Target, a Type I restriction enzyme HsdR N-terminal domain-containing protein from a Saprospiraceae bacterium: MNLEKYFTFLKRNEGKIFDPIRKKWFIETKEEIVRQLMLHYLIYELKYGSGRIAVEKRIKLGNTIKRFDIVIYDLHIQPMILIECKSYTLDIKESAIYQIARYNITLKAPYLCITNGLIQNCAYINFTDMKIEKIDSLPYCISG

Starting minibinder: EEDAFDKKFDKFMKEFKEWAEKNGGTKEDFLKRLKEFLYRVLLKKGDEDEDDEVGNMTKEEVEFLEKILAQLLLQ

Co-folded model of the target and the binder:
Amino acid sequence: MNLEKYFTFLKRNEGKIFDPIRKKWFIETKEEIVRQLMLHYLIYELKYGSGRIAVEKRIKLGNTIKRFDIVIYDLHIQPMILIECKSYTLDIKESAIYQIARYNITLKAPYLCITNGLIQNCAYINFTDMKIEKIDSLPYCISG
Amino acid sequence: EEDAFDKKFDKFMKEFKEWAEKNGGTKEDFLKRLKEFLYRVLLKKGDEDEDDEVGNMTKEEVEFLEKILAQLLLQ
């Protein structure tokens, strides 16, 4: 997955960056840049409609509320892809892999991805046979 | 964002990596220890556990989590 080519598509002004899903300007942190690169990849390369994408979504998980960076929903409004974005200056810690995996016990999204914009750690989960495999890319939107 | 489990997991991973480097630990060693760690910390087993708010998962949920972590951490 090549996110660098989307850098020129980012709308940036005076230390802020525009989010096309939330329709707002946010402070341009390093993590926000990674999130916006990922959003542009999802929209323009993988062809997901904006109505299927939630950004910084708060989801109730038992007695806790957790915030996820990006969630892609399928046509039945179920989580399909769960994505965590980290600053491009940070290594991806094992605890971050645990966190996304832990919360997916409840959400049951078949695709998981953690990225710092430079590297990605993604998995596909086949719930029919409970097989899990590491993957190099996320799926294109087929029925959209 | 970071909770008590995150600290315990990071410590577990560090300790296993150090042990494996010194002792020639295998993928089988890691999976066995990971399962034991997850069961101890996440599966509730009565009232002996001081960190109650972490031990809240069913056996099936812990097994599912183990599979995801094994795949993502071992490659």
């Amino acid at each position: 997955m090549n996110l660098e080519k989307y850098f020129t598509f980012l709308k940036r002004n005076e230390g802020k960056i525009f989010d096309p899903i939330r329709k707002k300007w946010f402070i341009e942190t390093k993590e926000e840049i990674v999130r916006q690169l990922m959003l542009h990849y999802l929209i323009y390369e993988l062809k997901y409609g904006s109505g299927r994408i939630a950004v910084e979504k708060r989801i109730k998980l038992g007695n806790t509320i957790k915030r996820f960076d990006i969630v892609i929903y399928d046509l039945h409004i179920q989580p399909m892809i769960l994505i965590e974005c980290k600053s491009y200056t940070l290594d991806i810690k094992e605890s971050a892999i645990y966190q996304i995996a832990r919360y997916n016990i409840t959400l049951k999204a078949p695709y998981l991805c953690i990225t710092n914009g430079l590297i990605q750690n993604c998995a596909y989960i086949n719930f029919t046979d409970m097989k899990i495999e590491k993957i190099d890319s996320l799926p294109y939107c087929i029925s959209g | 964002e970071e909770d008590a489990f995150d600290k315990k997991f990071d410590k577990f991973m560090k300790e296993f990596k150090e042990w494996a480097e010194k002792n020639g630990g295998t993928k089988e060693d890691f999976l066995k220890r990971l399962k034991e760690f997850l069961y101890r910390v996440l599966l509730k087993k009565g009232d002996e556990d001081e960190d109650d708010e972490v031990g809240n998962m069913t056996k099936e949920e812990v097994e599912f989590l183990e599979k995801i972590l094994a795949q993502l951490l071992l490659q």

All structures and binding effects described here come from computer prediction, not from laboratory experiments.

## Trial 1: Q75N

The starting design, our first template, has no reliable placement on the target. What happens when Q75N shortens the binder's terminal Gln75?

Result: Predicted binding is about the same, so the template stays. Asn75 finds no lasting partner on the target.

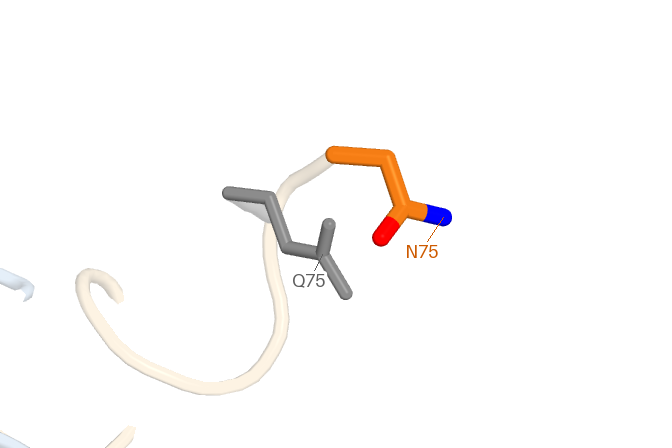
Q75N, with no target residue near enough to draw; close-ups show the old side chain in gray, the new in orange and target residues in blue. The close-ups each come from a single predicted structure, whose polar contacts are dashed; the text counts only contacts that most of the models share.

## Trial 2: D10E

Asp10, in the binder's first helix, has no dependable contacts. What does D10E do by lengthening this acid?

Result: The design is expected to bind much as before, and the edit is dropped. Its position on the target remains uncertain.

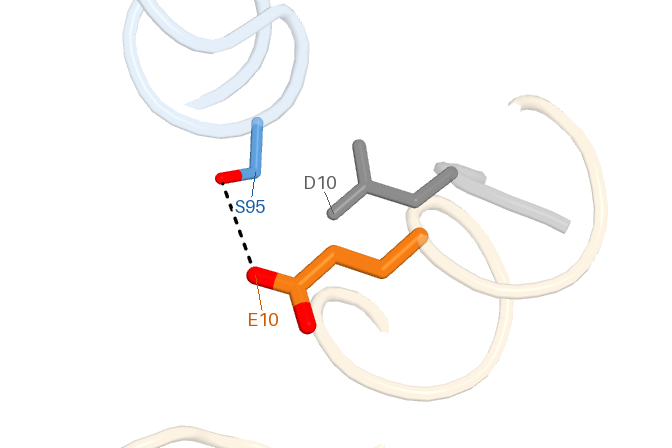
D10E beside target Ser95.

## Trial 3: Q71V

Gln71, in the binder's third helix, also lacks a defined partner. How does a small hydrophobic residue fare in Q71V?

Result: This design is expected to be a far stronger binder and becomes the template. It now has a defined placement, with Val71 against Ile132 and Lys134 on a target strand. Valine probably suits these nonpolar side-chain carbons better than an amide, which is costly to bury.

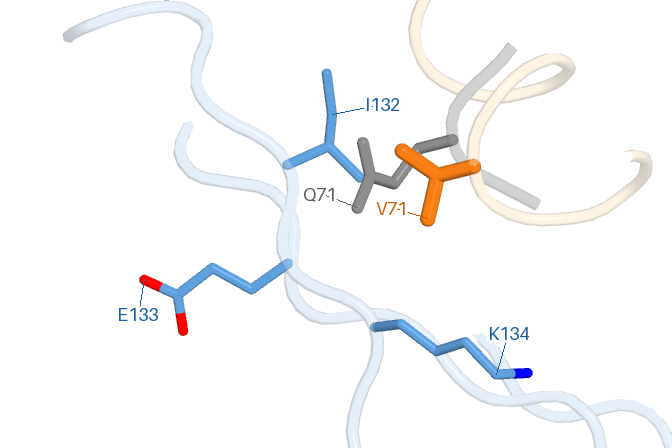
Q71V with target Ile132, Glu133 and Lys134.

## Trial 4: L72I

The neighboring Leu72 rests against target Ile97, Asn121 and Ala123, and its backbone hydrogen-bonds to Asn121. Does it matter if L72I moves the side chain's branch point?

Result: A weaker binder is expected, so leucine stays. Ile72 keeps the same neighbors but loses the hydrogen bond. Elsewhere, target Arg102 gains contact with binder Met57 and loses its salt bridge to binder Asp3. Branching next to the backbone may fit this site poorly.

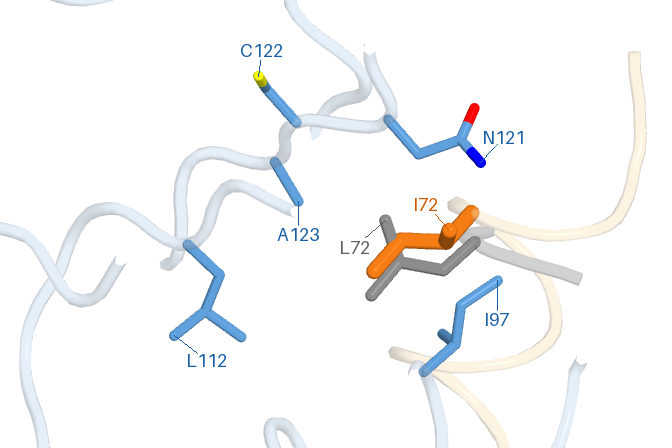
L72I among target Ile97, Leu112, Asn121 and Ala123.

## Trial 5: V71W

Val71 lies against target Ile132 and Lys134. What follows when V71W puts a large aromatic ring there?

Result: The variant is expected to be a much weaker binder and is discarded. Trp71 additionally reaches target Ala123 and Glu133, but the binder's first helix loses its links to Glu94, Ser95 and Gln99 while forming others with Thr64 and Lys66. The ring's bulk likely shifts the whole binder.

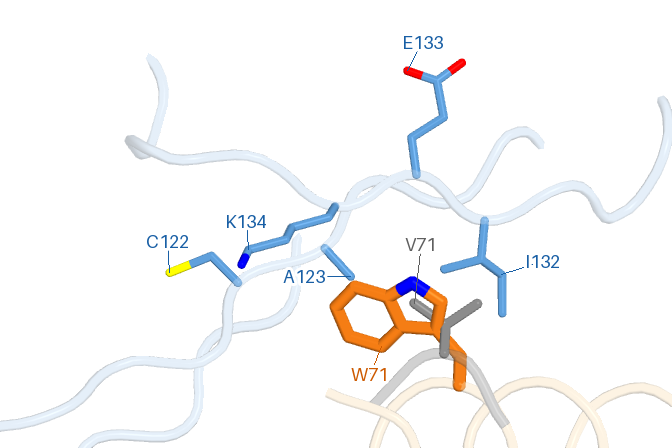
V71W with target Ala123, Ile132, Glu133 and Lys134.

## Trial 6: L72M

Leu72 touches target Ile97, Asn121 and Ala123. How does the longer, unbranched side chain of L72M compare?

Result: The edit is expected to give a stronger binder and joins Q71V in the template. Met72 keeps those contacts and the backbone hydrogen bond to Asn121, and also reaches target Leu112. Binder Leu38 now meets target Tyr98. Flexible methionine probably fills this largely hydrophobic site more deeply.

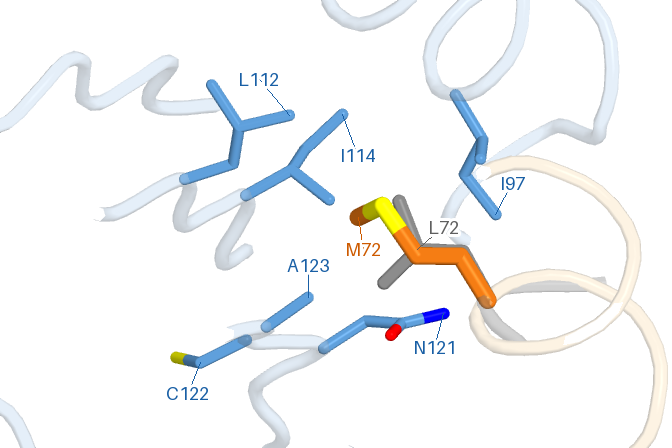
L72M among target Ile97, Leu112, Asn121 and Ala123.

## Trial 7: F64G

Phe64, in the binder's third helix, covers target Ile105, Ile125, Phe127, Met130 and Ile132. What if F64G removes its side chain?

Result: Little change in binding is predicted, and the template stands. Gly64 only grazes Ile105, Met130 and Ile132, while contacts elsewhere rearrange around target Ser95, Tyr98 and Arg102. The contacts do not explain why losing the ring costs so little.

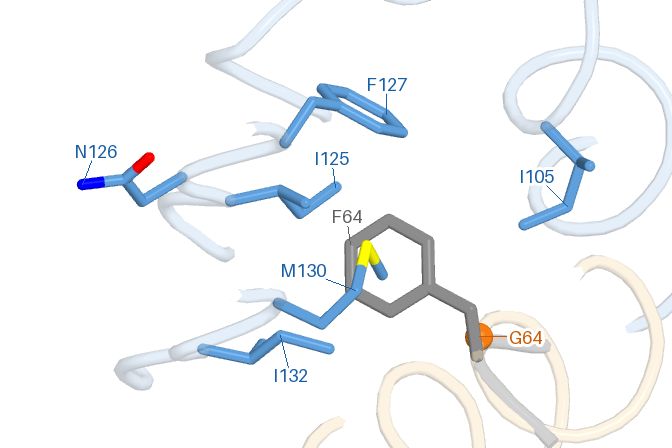
F64G near target Ile105, Ile125, Phe127, Met130 and Ile132.

## Trial 8: L73K

Leu73, late in the same helix, sits against target Glu94 and Ile97. What comes of adding a positive charge with L73K?

Result: Expect a far weaker binder; Leu73 is retained. Lys73 leaves both partners and only brushes target Asn121 and Lys134. Binder Asp10, Lys17 and Phe64 lose contacts too. Covering Ile97 with a hydrophobic side chain seems to matter more than offering Glu94 an opposite charge.

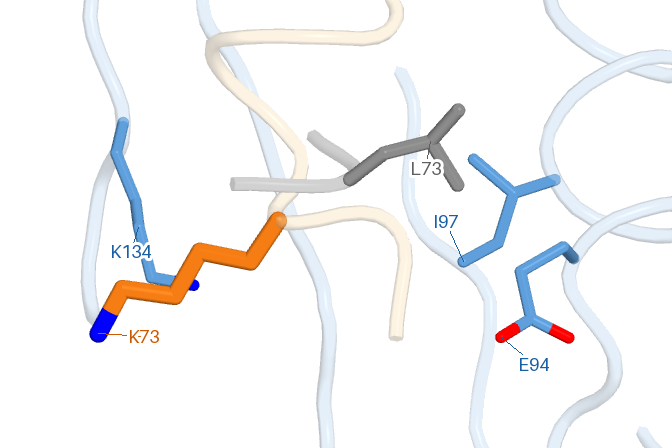
L73K with target Glu94, Ile97 and Lys134.

## Trial 9: F9Y

Phe9, in the binder's first helix, nestles against Glu94, Ser95 and Tyr98 on a target helix. What is the effect of the hydroxyl added by F9Y?

Result: The design is expected to be a much weaker binder, so the edit is left out. Of those partners Tyr9 keeps only Glu94, and binder Asp6, Asp10 and Met13 lose contacts along the same target helix. The hydroxyl probably lacks room or a hydrogen-bond partner.

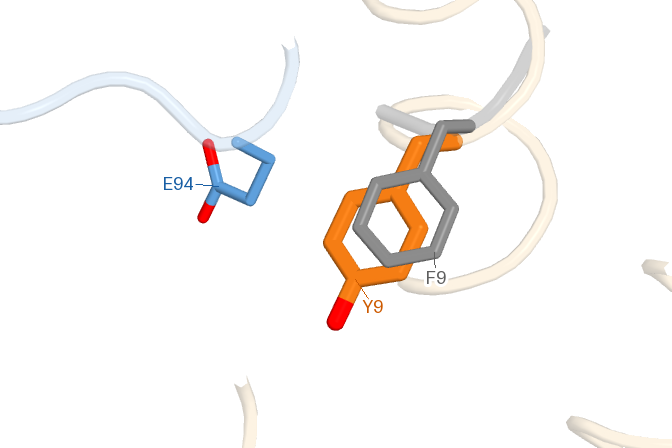
F9Y beside target Glu94.

## Trial 10: K67M

Lys67, in the binder's third helix, leans on target Ile132. What happens when K67M removes its charge?

Result: Expected binding hardly moves, and lysine remains. Met67 touches the same residue, suggesting that either side chain supplies enough nonpolar surface.

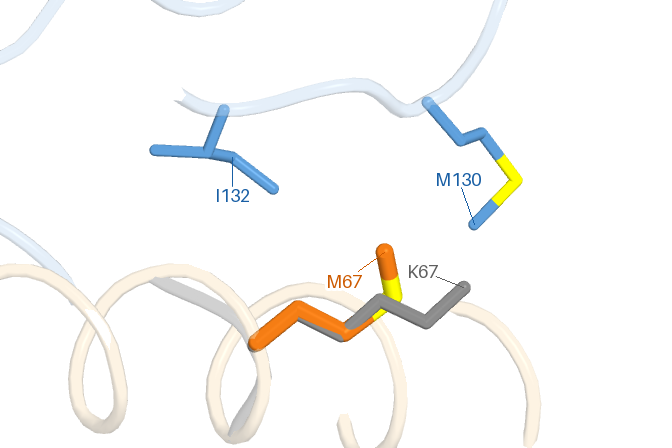
K67M with target Met130 and Ile132.

## Trial 11: M72A

Met72 contacts target Ile97, Leu112, Asn121 and Ala123. How does the design respond when M72A trims it to a methyl group?

Result: A far weaker binder is expected, and Met72 stays. The binder can no longer be placed reliably. Alanine presumably leaves the site unfilled, which points to this position as an anchor.

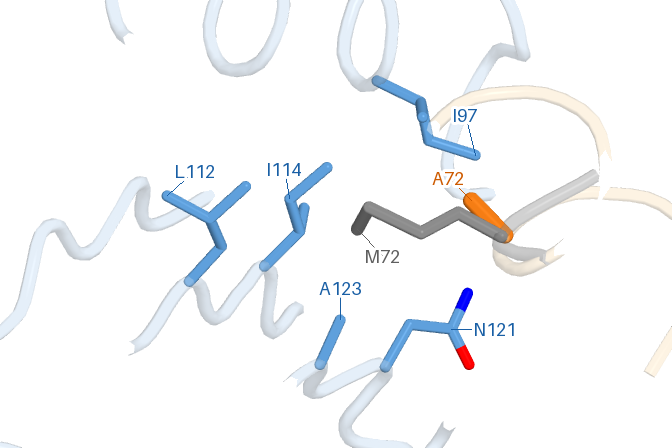
M72A among target Ile97, Leu112, Asn121 and Ala123.

## Trial 12: F5Q

Phe5, early in the binder's first helix, lies against target Tyr98 and Arg102. What does a polar amide do there in F5Q?

Result: This variant is expected to be a much stronger binder, and the template now carries Q71V, L72M and F5Q. Gln5 hydrogen-bonds to Tyr98 and still touches Arg102. Binder Phe37 also meets Tyr98, and the backbone of binder Gln75 bonds to target Lys134. A slimmer, polar side chain may satisfy the tyrosine while letting the binder settle closer.

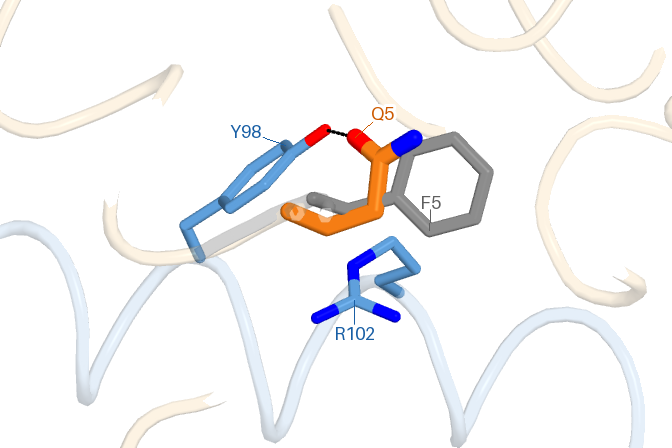
F5Q with target Tyr98 and Arg102.

## Trial 13: D6T

The adjacent Asp6 hydrogen-bonds to target Gln99 and forms a salt bridge with Arg102. What changes with the neutral residue of D6T?

Result: Binding is predicted to be similar, and the edit is not kept. Thr6 preserves the Gln99 bond and touches target Ser95, though the salt bridge goes, as does binder Glu1's backbone bond to Gln99. The charge appears dispensable, perhaps because binder Asp3 also pairs with Arg102.

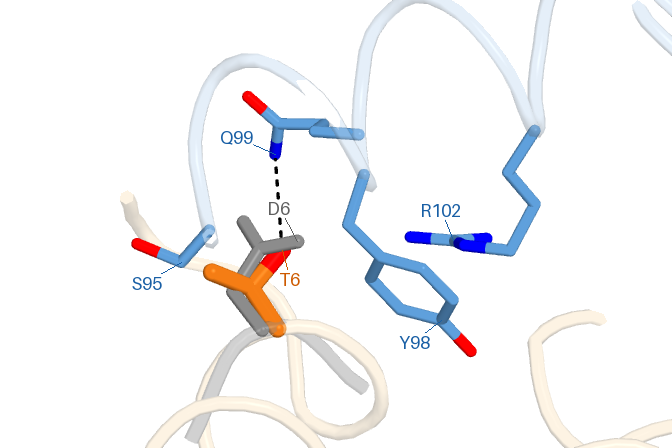
D6T near target Ser95, Tyr98, Gln99 and Arg102.

## Trial 14: V54A

Val54, in a binder loop, has no persistent target contact. Does shrinking it with V54A make a difference?

Result: No real change in binding is expected, so the template holds. Ala54 likewise stays clear of the target, which probably explains the tolerance.

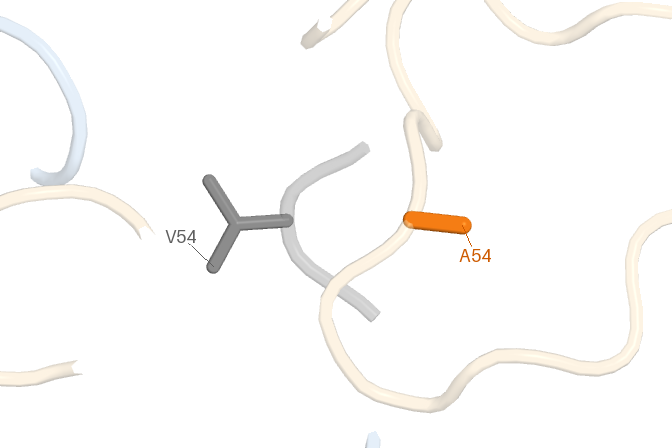
V54A, with no target residue close enough to show.

## Trial 15: E53P

Glu53, in the same loop, just brushes target Asn63. What if E53P introduces a rigid proline?

Result: The design is expected to bind about as well and is not adopted. Pro53 touches target Gly62, but this peripheral contact apparently adds little.

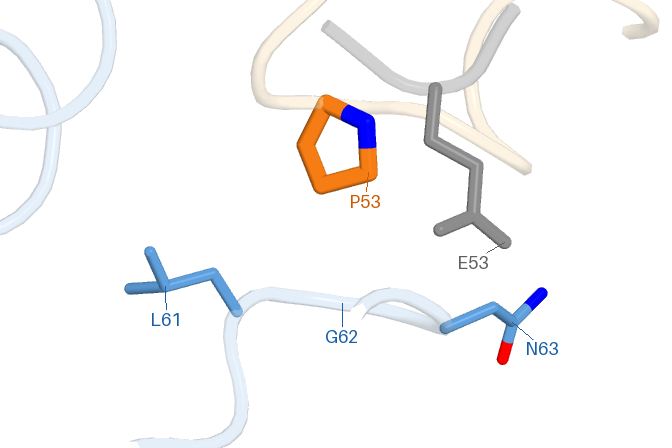
E53P near target Leu61, Gly62 and Asn63.

## Trial 16: F64M

Phe64 still spans target Ile105, Ile125, Phe127, Met130 and Ile132. How does F64M fare with a flexible chain in place of the ring?

Result: Predicted binding stays level, and phenylalanine is kept. Met64 holds on to Ile105, Phe127 and Met130. Together with the glycine trial, this suggests the position contributes less than its broad contact implies.

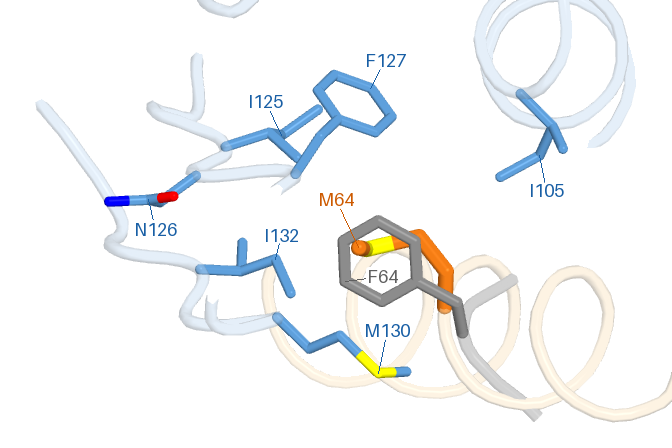
F64M with target Ile105, Ile125, Phe127, Met130 and Ile132.

## Trial 17: Q75N

In the current template, Gln75 rests on target Lys134 and hydrogen-bonds to it through the backbone. What does Q75N do in this setting?

Result: Neither a stronger nor a weaker binder is expected, and glutamine stays. Asn75 also hydrogen-bonds to Lys134, so either amide residue seems adequate.

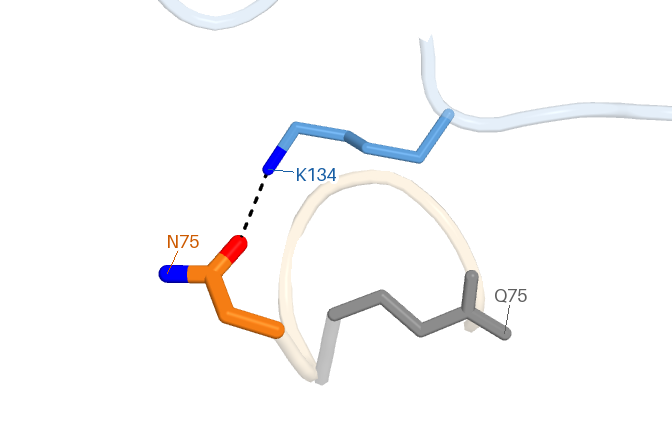
Q75N beside target Lys134.

## Trial 18: D10E

Asp10 now hydrogen-bonds to target Ser95. How does the longer acid of D10E behave here?

Result: Expected binding is essentially unchanged, as is the template. Glu10 keeps the bond and lies against Ser95, suggesting that both lengths reach comfortably.

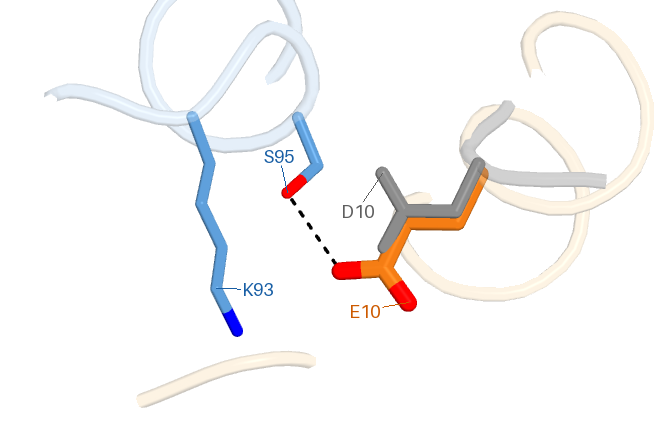
D10E with target Lys93 and Ser95.

## What does this target want from a binder?

The best design carries F5Q, Q71V and L72M, and is expected to be a far stronger binder than the starting one.

Its sequence: EEDAQDKKFDKFMKEFKEWAEKNGGTKEDFLKRLKEFLYRVLLKKGDEDEDDEVGNMTKEEVEFLEKILAVMLLQ

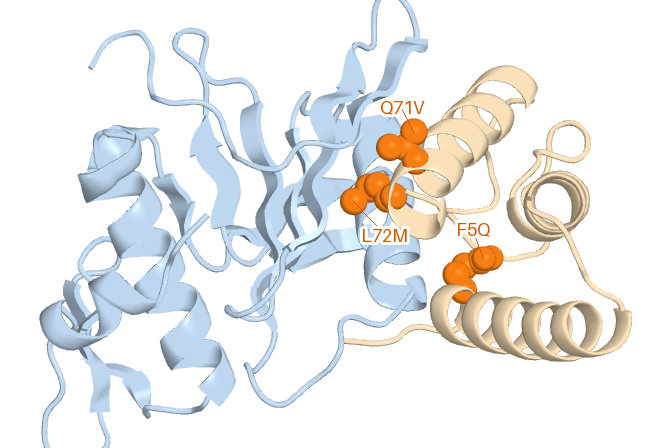
The final complex, with the target in pale blue, the binder in pale orange and the changed side chains as orange spheres.

The predictions favor a hydrophobic third helix set between the target's helix and strands. Binder position 72 does best with long, flexible methionine reaching target Ile97, Leu112 and Ala123, with its backbone bonded to Asn121. Position 71 favors compact valine against target Ile132 and Lys134, and position 73 favors leucine against Ile97.

On the binder's first helix, the predictions favor phenylalanine at 9, against target Glu94, Ser95 and Tyr98, and glutamine at 5, hydrogen-bonded to Tyr98. The substitutions tried at binder positions 6, 10, 53, 54, 64, 67 and 75 make little predicted difference.

The choices to avoid, according to the predictions, are tryptophan or glutamine at 71, alanine or isoleucine at 72, lysine at 73 and tyrosine at 9.